Fitting an antibody to a helical surface of a DUF982 protein

The target, a DUF982 domain-containing protein, posed a problem of mixed chemistry. Its largely helical site placed leucines and a valine among arginines, aspartates and threonines, so a binder had to cover nonpolar surface without stranding charged groups away from water. Here an antibody Fv was mutated in steps, each made on the best design so far, the incumbent. All structures and binding outcomes were a model's in silico predictions, not measurements.

Target: MENGPDKGFQQPVVISLDQGGEPIAVRNTRQATDLLLTQWPARRGPRHRDAVDACLKVLDGHRSTVDARNAFIEAAEEAGILVGESAH

Starting Fv: VH: EVQLVESGGGVVQPGRSLRLSCAASGFNFEISFMHWVRQAPGKGLEWVAVIKLFSLGTYYADSVKGRFTISRDNSKSTLYLQMNNLRAEDTAVYYCARQEFILKDGLYILSNGFPYWGQGTLVTVSS VL: QSVLTQPPSVSAAPGQKVTISCSGSSSNFGDEEVSWYQQLPGTAPKLLIYDNDDRPSGIPDRFSGSKSGTSATLGITGLQTGDEADYYCGTGLDNSKRYVFGGGTKLTVL

Predicted structure:
Amino acid sequence: MENGPDKGFQQPVVISLDQGGEPIAVRNTRQATDLLLTQWPARRGPRHRDAVDACLKVLDGHRSTVDARNAFIEAAEEAGILVGESAH
Amino acid sequence: EVQLVESGGGVVQPGRSLRLSCAASGFNFEISFMHWVRQAPGKGLEWVAVIKLFSLGTYYADSVKGRFTISRDNSKSTLYLQMNNLRAEDTAVYYCARQEFILKDGLYILSNGFPYWGQGTLVTVSS
Amino acid sequence: QSVLTQPPSVSAAPGQKVTISCSGSSSNFGDEEVSWYQQLPGTAPKLLIYDNDDRPSGIPDRFSGSKSGTSATLGITGLQTGDEADYYCGTGLDNSKRYVFGGGTKLTVL
Repeated sequence: MENGPDKGFQQPVVISLDQGGEPIAVRNTRQATDLLLTQWPARRGPRHRDAVDACLKVLDGHRSTVDARNAFIEAAEEAGILVGESAH
Repeated sequence: EVQLVESGGGVVQPGRSLRLSCAASGFNFEISFMHWVRQAPGKGLEWVAVIKLFSLGTYYADSVKGRFTISRDNSKSTLYLQMNNLRAEDTAVYYCARQEFILKDGLYILSNGFPYWGQGTLVTVSS
Repeated sequence: QSVLTQPPSVSAAPGQKVTISCSGSSSNFGDEEVSWYQQLPGTAPKLLIYDNDDRPSGIPDRFSGSKSGTSATLGITGLQTGDEADYYCGTGLDNSKRYVFGGGTKLTVL
């Protein structure tokens, strides 16, 4: 069982940052953090902040990557950019 | 407490190379945007370079592009500036500076200012 | 040449008000936010104002910032001899990928 901030997501979360844009498969906490902080669309609400907080805690070793993945999915749903998260 | 400490400055001849370091502590280094800013003696501030969080991108002032390389070692909380083909006009005090994400109205944003600076390290390029 | 233009110097007496201007030479300045820095002699710069008009914790409210179109202004009221310093504006370039400082303004308190 892998632990720690470098552990990848068990399954990717697929998003599209703009309408008609190329899908992005988000595979780990650092990638999720970069997207949330520097590339996220203007539509941001409480789920966006929750996802940033979860990702930062994973990077500090205080939460699991499952928590960050779940929070990221909710932020992507809030922003209307979620494409898929359960591809198998 | 946030601390930034530059080192590696010195006197070098034109055309030579030098590597600067900035030791960082007291904050989450890997998510910070880190900058180099220089100041020639008696002159104003000149922005030099930035490296984004996790090392996901670098940008340079035109005056140093192609000669300087910014990098970071997140495991050591250390920022670097590799300076090649140094010129007399590169003579300056070099500062590292931190740009941070802040919570504003419940949202994380990248503030446009640099609230944290080191004390600088002097680079002199002369024959 | 600097993208941001500041007067090279300003002066005023203790207790007075002074303003320092910062102008962009292109339309990119209108889309970016402005920061202001104080540099006391022999020290590193200190952030006074970020995002046009916000003050970091510990900066007194006698320092203020504003931005309108292609011009930004730092205001300092109740001038003190300790305010004698160089002052720089700064802003993002290329959709905030890069950065630039103004040429600096020396404030003398007489």

Numbering ran sequentially along each chain and followed no antibody scheme. Binder residues are marked VH or VL, and unmarked residues belong to the target.

The first step changed VH F to Y at position 54 in CDR-H2, where the phenylalanine lay against R30, T33, D34 and L59. Predicted binding was far weaker, and no reliable bound arrangement emerged. The added hydroxyl may have been hard to accommodate where the ring met the target.

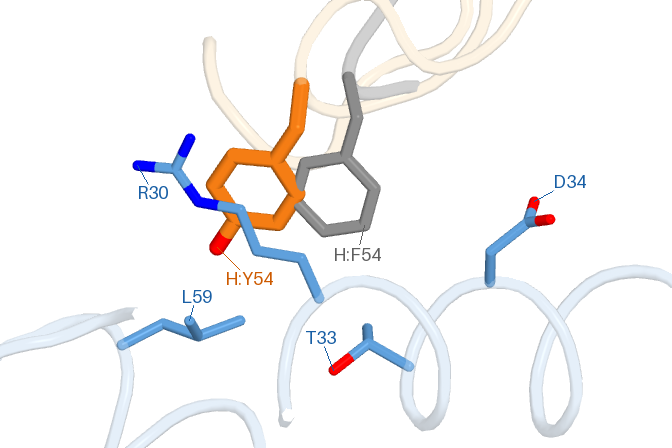
VH F to Y at position 54 is shown with R30, T33, D34 and L59, with the old side chain gray, the new one orange and target residues blue. Each close-up shows one of several predicted models, with close polar atoms joined by dashes; the discussion ignores those that don't recur across predictions.

In the same loop, VH L to F at position 56 replaced a leucine that touched D34. The variant was predicted to bind better and became the incumbent. The ring kept D34 and reached R30 and Q31, while VH K52 gained contact with T38. A broad aromatic face probably covered the carbon portions of these polar side chains more fully.

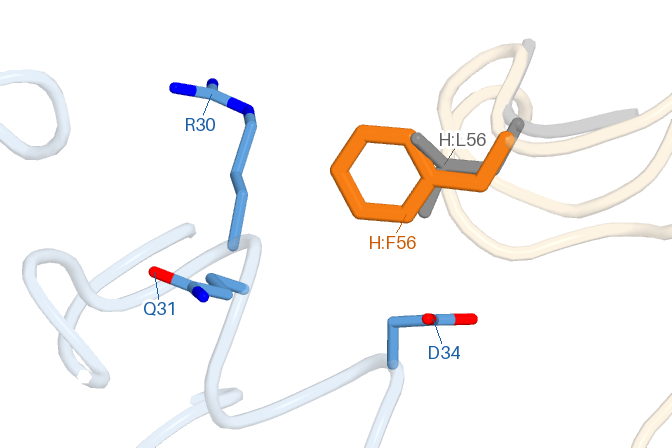
VH L to F at position 56 is shown with R30, Q31 and D34.

The next mutation was VH Y to L at position 108 in CDR-H3. The tyrosine nestled among L37, R49, V52 and L56, with a hydrogen bond to D53 and a backbone hydrogen bond to R44. The variant greatly underperformed in silico and could not be placed with confidence. Leucine offered neither a flat ring nor a hydroxyl, so hydrophobicity alone seemed insufficient here.

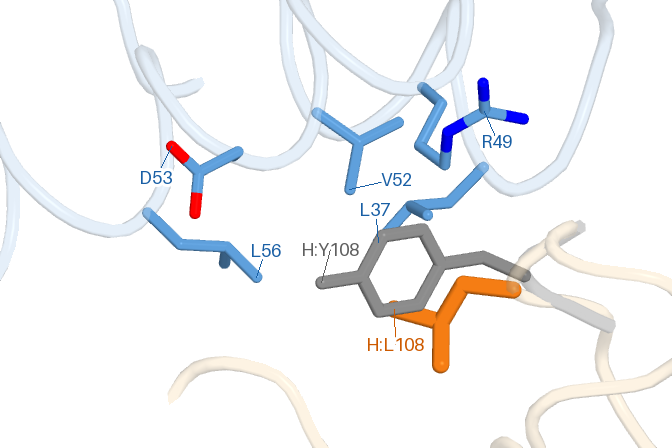
VH Y to L at position 108 is shown with L37, R49, V52, D53 and L56.

Also in CDR-H3, VH L to Y at position 103 altered a residue resting on R49. Predicted binding was sharply reduced. No dependable structure was available to explain why, though a rigid phenol may have fitted beside the arginine less well than a branched aliphatic chain.

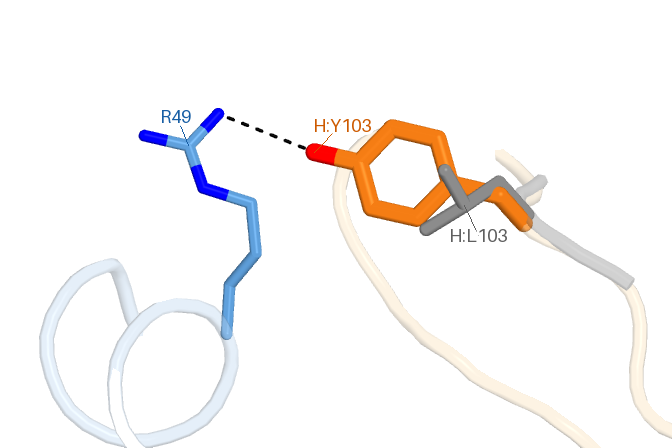
VH L to Y at position 103 is shown with R49.

VH F to W at position 101 enlarged a CDR-H3 ring that contacted L37. This was predicted to weaken binding greatly. Tryptophan touched both L37 and T38, while VH L53 gained L37 and VH F54 gained D34. However, VH K52 lost T38, VH F56 lost R30, and VH Y108 lost its backbone hydrogen bond to R44. The larger ring apparently made room for itself at its neighbors' expense.

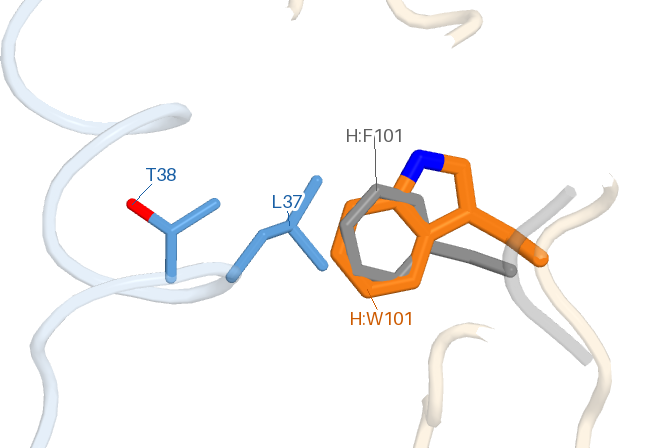
VH F to W at position 101 is shown with L37 and T38.

In CDR-H1, VH I to L at position 31 exchanged a residue touching the target's L56 for its isomer. Predicted binding was stronger, and the mutation was carried forward. Leucine met the same partner, so the contacts did not explain the gain. Moving the branch away from the backbone may have eased the fit.

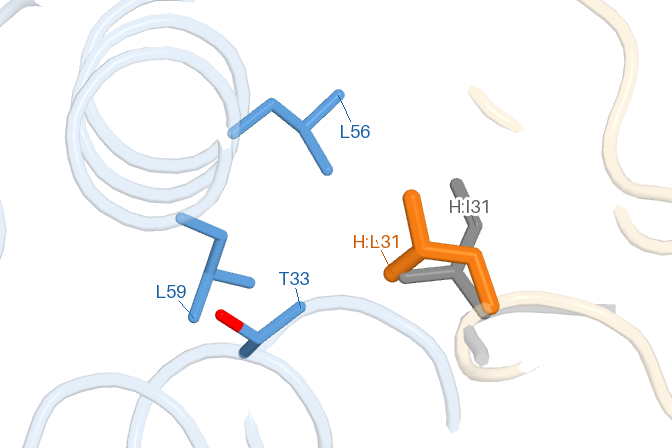
VH I to L at position 31 is shown with the target's T33, L56 and L59.

The following step, VH S to V at position 111, concerned a CDR-H3 serine with no persistent target contact. Predicted binding was essentially unchanged, and the incumbent stayed. Valine did not engage the target either, which probably explained the tolerance.

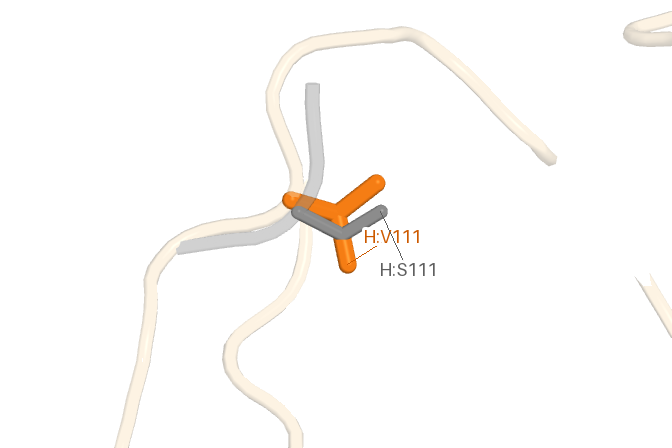
VH S to V at position 111 is shown, with no target residue near enough to draw.

VH E to S at position 100 removed a charge from CDR-H3, again where the old residue had no steady partner on the target. The variant was predicted to bind worse. Serine also lacked such a partner, leaving no direct explanation. The glutamate might have supported the loop's shape or complemented the site's arginines from a distance.

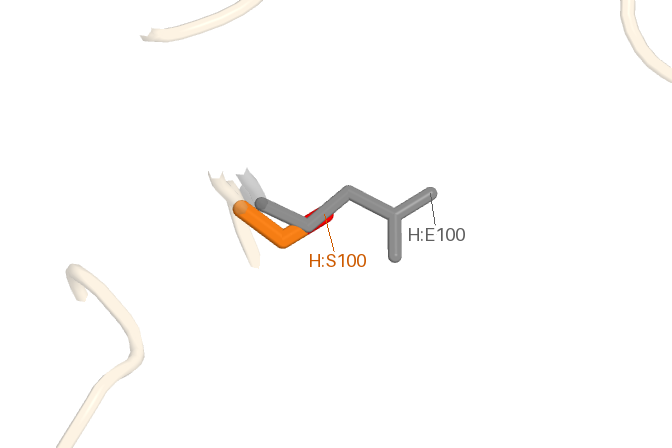
VH E to S at position 100 is shown, with no target residue within drawing range.

With VH L to W at position 103, another step replaced the leucine lying against R49. Predicted binding was reduced. Tryptophan still touched R49, but VH G106 lost its backbone hydrogen bond to that arginine, and VH Y108 lost both its R49 contact and its hydrogen bond to D53. An aromatic ring here seemed to disturb the surrounding network. Size alone was an unlikely cause, since the smaller tyrosine had cost more.

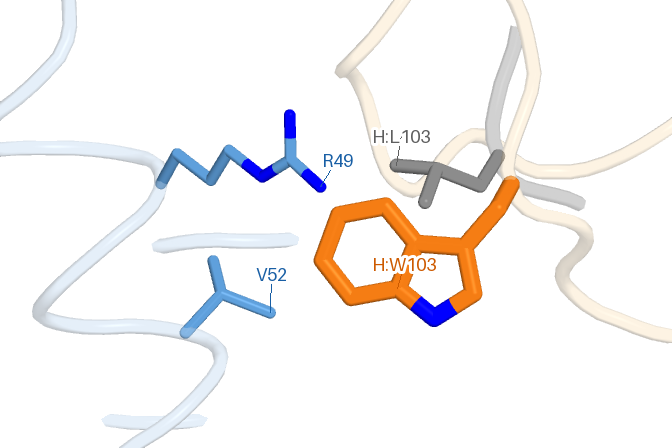
VH L to W at position 103 is shown with R49 and V52.

In CDR-H2, VH L to M at position 53 lengthened a side chain that leaned on D34. The variant underperformed in silico by a wide margin. Methionine reached T33 and L37 as well as D34, so lost contact was not the explanation. Its flexible chain may have filled the space less snugly than branched leucine.

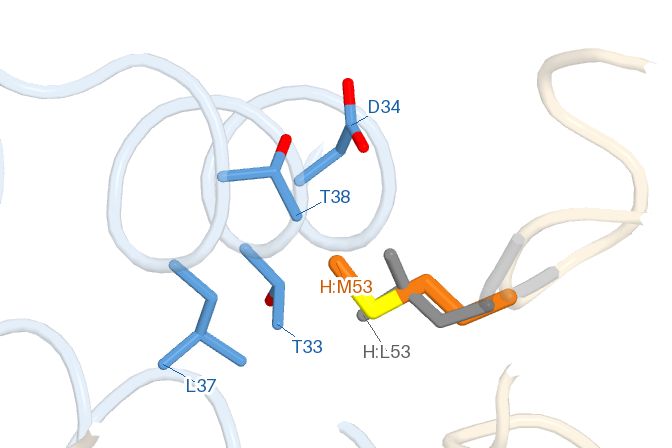
VH L to M at position 53 is shown with T33, D34, L37 and T38.

VH Y to W at position 108 replaced the tyrosine that contacted L37, R49, V52 and L56 and hydrogen-bonded to D53. Predicted binding was much weaker, and the model found no convincing complex. The indole was probably unable to occupy the same space while presenting a donor to the aspartate.

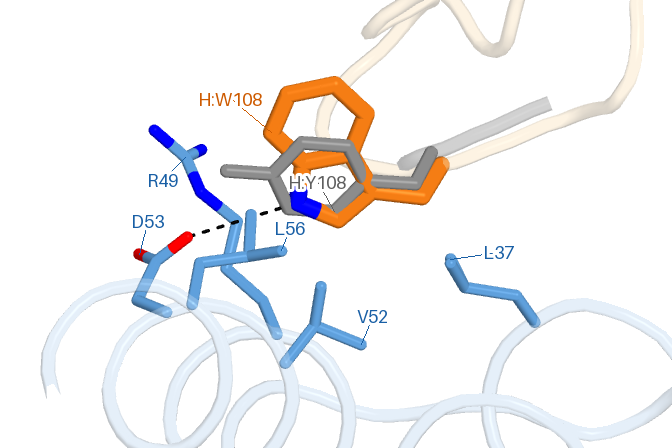
VH Y to W at position 108 is shown with L37, R49, V52, D53 and L56.

One step combined VH L to K at position 53 with VH F to S at position 101, whose original residues touched D34 and L37, respectively. The pair was predicted to weaken binding severely, and the bound geometry was uncertain. Burying a lysine or uncovering L37 could each have been costly, but their effects could not be separated.

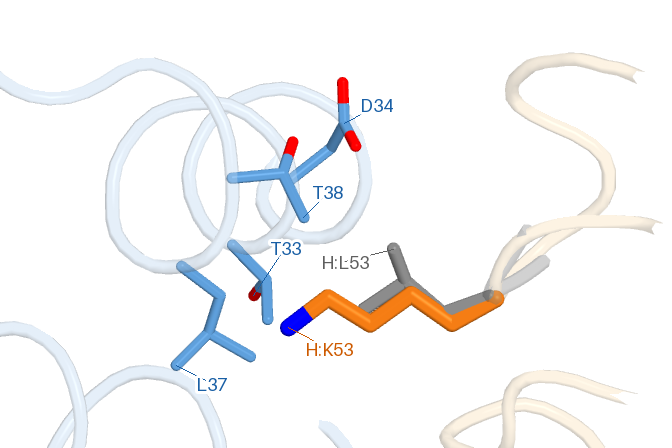
VH L to K at position 53 is shown laid onto the earlier design's pose, with T33, D34, L37 and T38.

VH F to Y at position 54 then recurred on the updated incumbent, in which the ring met R30, T33 and L59. Once more the variant was predicted to bind far worse and had no trustworthy placement. The intervening mutations at VH positions 31 and 56 had apparently made the hydroxyl no easier to accept.

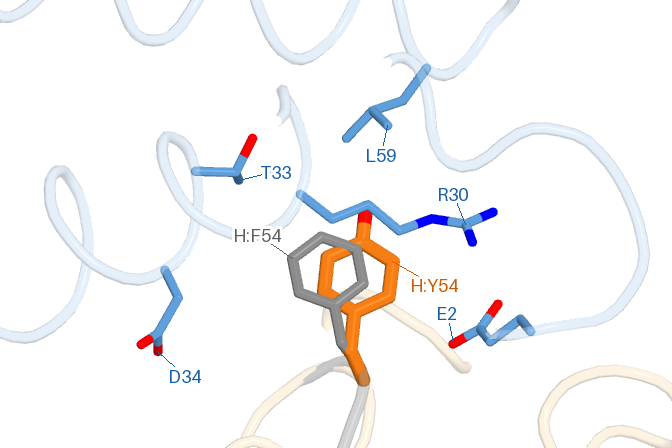
VH F to Y at position 54 is shown with E2, R30, T33, D34 and L59.

VH F to Q at position 54 put an amide in place of that same ring against R30, T33 and L59. Predicted binding was greatly reduced, with no credible complex to inspect. Taken with the tyrosine results, this suggested a need for a nonpolar side chain near L59.

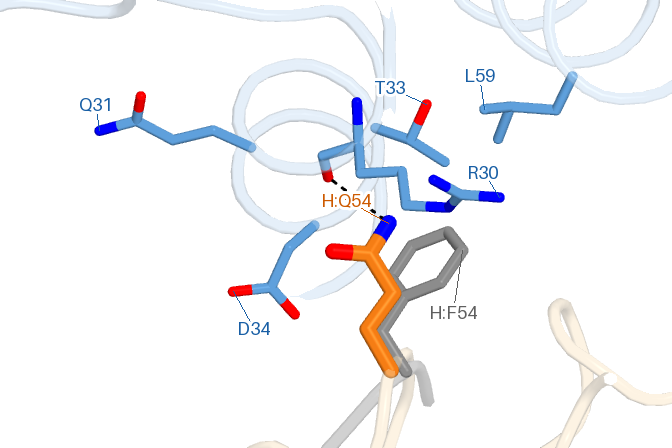
VH F to Q at position 54 is shown with R30, Q31, T33, D34 and L59.

Another step paired VH I to T at position 109 in CDR-H3 with VL Y to W at position 99 in CDR-L3. Neither original residue touched the target consistently. The variant outperformed the incumbent in silico and replaced it. The new residues made no steady target contact either, so the effect was perhaps indirect, through loop support, and could not be assigned to either mutation alone.

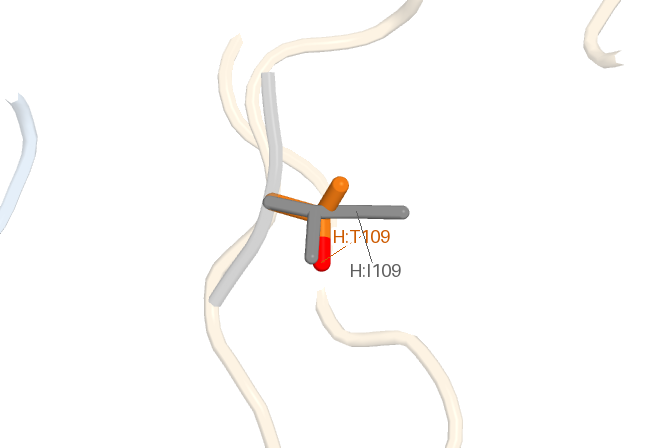
VH I to T at position 109 is shown, with no target residue close enough to appear.

VH Y to F at position 108 removed the hydroxyl from the residue that bonded to D53 and sat among L37, R49, V52 and L56. Predicted binding was far weaker. The ring retained L37, R49 and V52, and VH F101 gained T38, but the D53 hydrogen bond and the L56 contact were gone. Alongside the leucine and tryptophan results, this pointed to the value of a precisely placed hydroxyl.

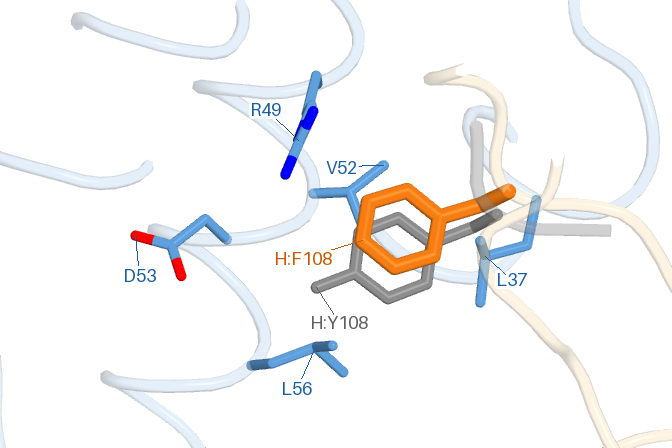
VH Y to F at position 108 is shown with L37, R49, V52, D53 and L56.

The best design overall carried VH I to L at position 31, VH L to F at position 56, VH I to T at position 109 and VL Y to W at position 99. It was predicted to bind far better than the starting Fv, and its interface was modelled with moderate confidence.

Final Fv: VH: EVQLVESGGGVVQPGRSLRLSCAASGFNFELSFMHWVRQAPGKGLEWVAVIKLFSFGTYYADSVKGRFTISRDNSKSTLYLQMNNLRAEDTAVYYCARQEFILKDGLYTLSNGFPYWGQGTLVTVSS VL: QSVLTQPPSVSAAPGQKVTISCSGSSSNFGDEEVSWYQQLPGTAPKLLIYDNDDRPSGIPDRFSGSKSGTSATLGITGLQTGDEADYYCGTGLDNSKRWVFGGGTKLTVL

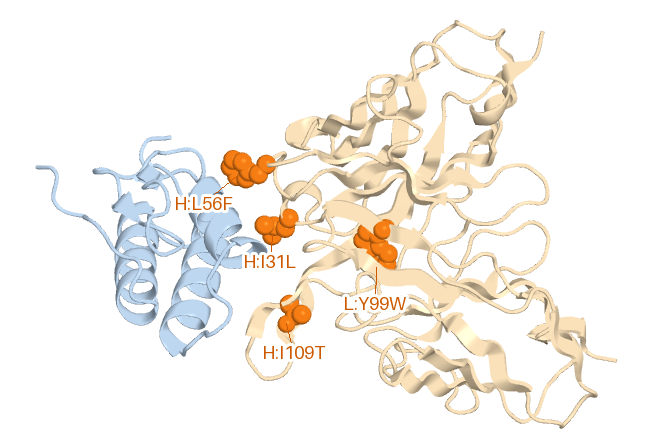
The whole final complex is shown with the target pale blue, the binder pale orange and side chains that differ from the start as orange spheres.

The predictions favored an interface carried by the VH loops, with tyrosine at VH position 108 to cover the patch of L37, V52 and L56 while bonding to D53. They preferred phenylalanine at VH positions 54 and 56, beside R30, and at VH position 101, against L37. Leucine was the best residue tried at VH positions 31, 53 and 103, facing L56, D34 and R49, respectively. Around these lay polar links whose binder residues were never varied: salt bridges from VH E30 to R30 and VH K52 to D34, and hydrogen bonds from VH K52 to T38 and the VH G106 backbone to R49. Away from direct contact, the predictions favored keeping VH E100 and taking VH T109 and VL W99 together.

They disfavored polar groups at VH position 54, methionine at 53, a larger ring at 101, aromatic side chains at 103 and every replacement tried at 108. Touching more of this target did not by itself improve predicted binding, which seemed to depend on close fit with the existing hydrogen bonds left intact.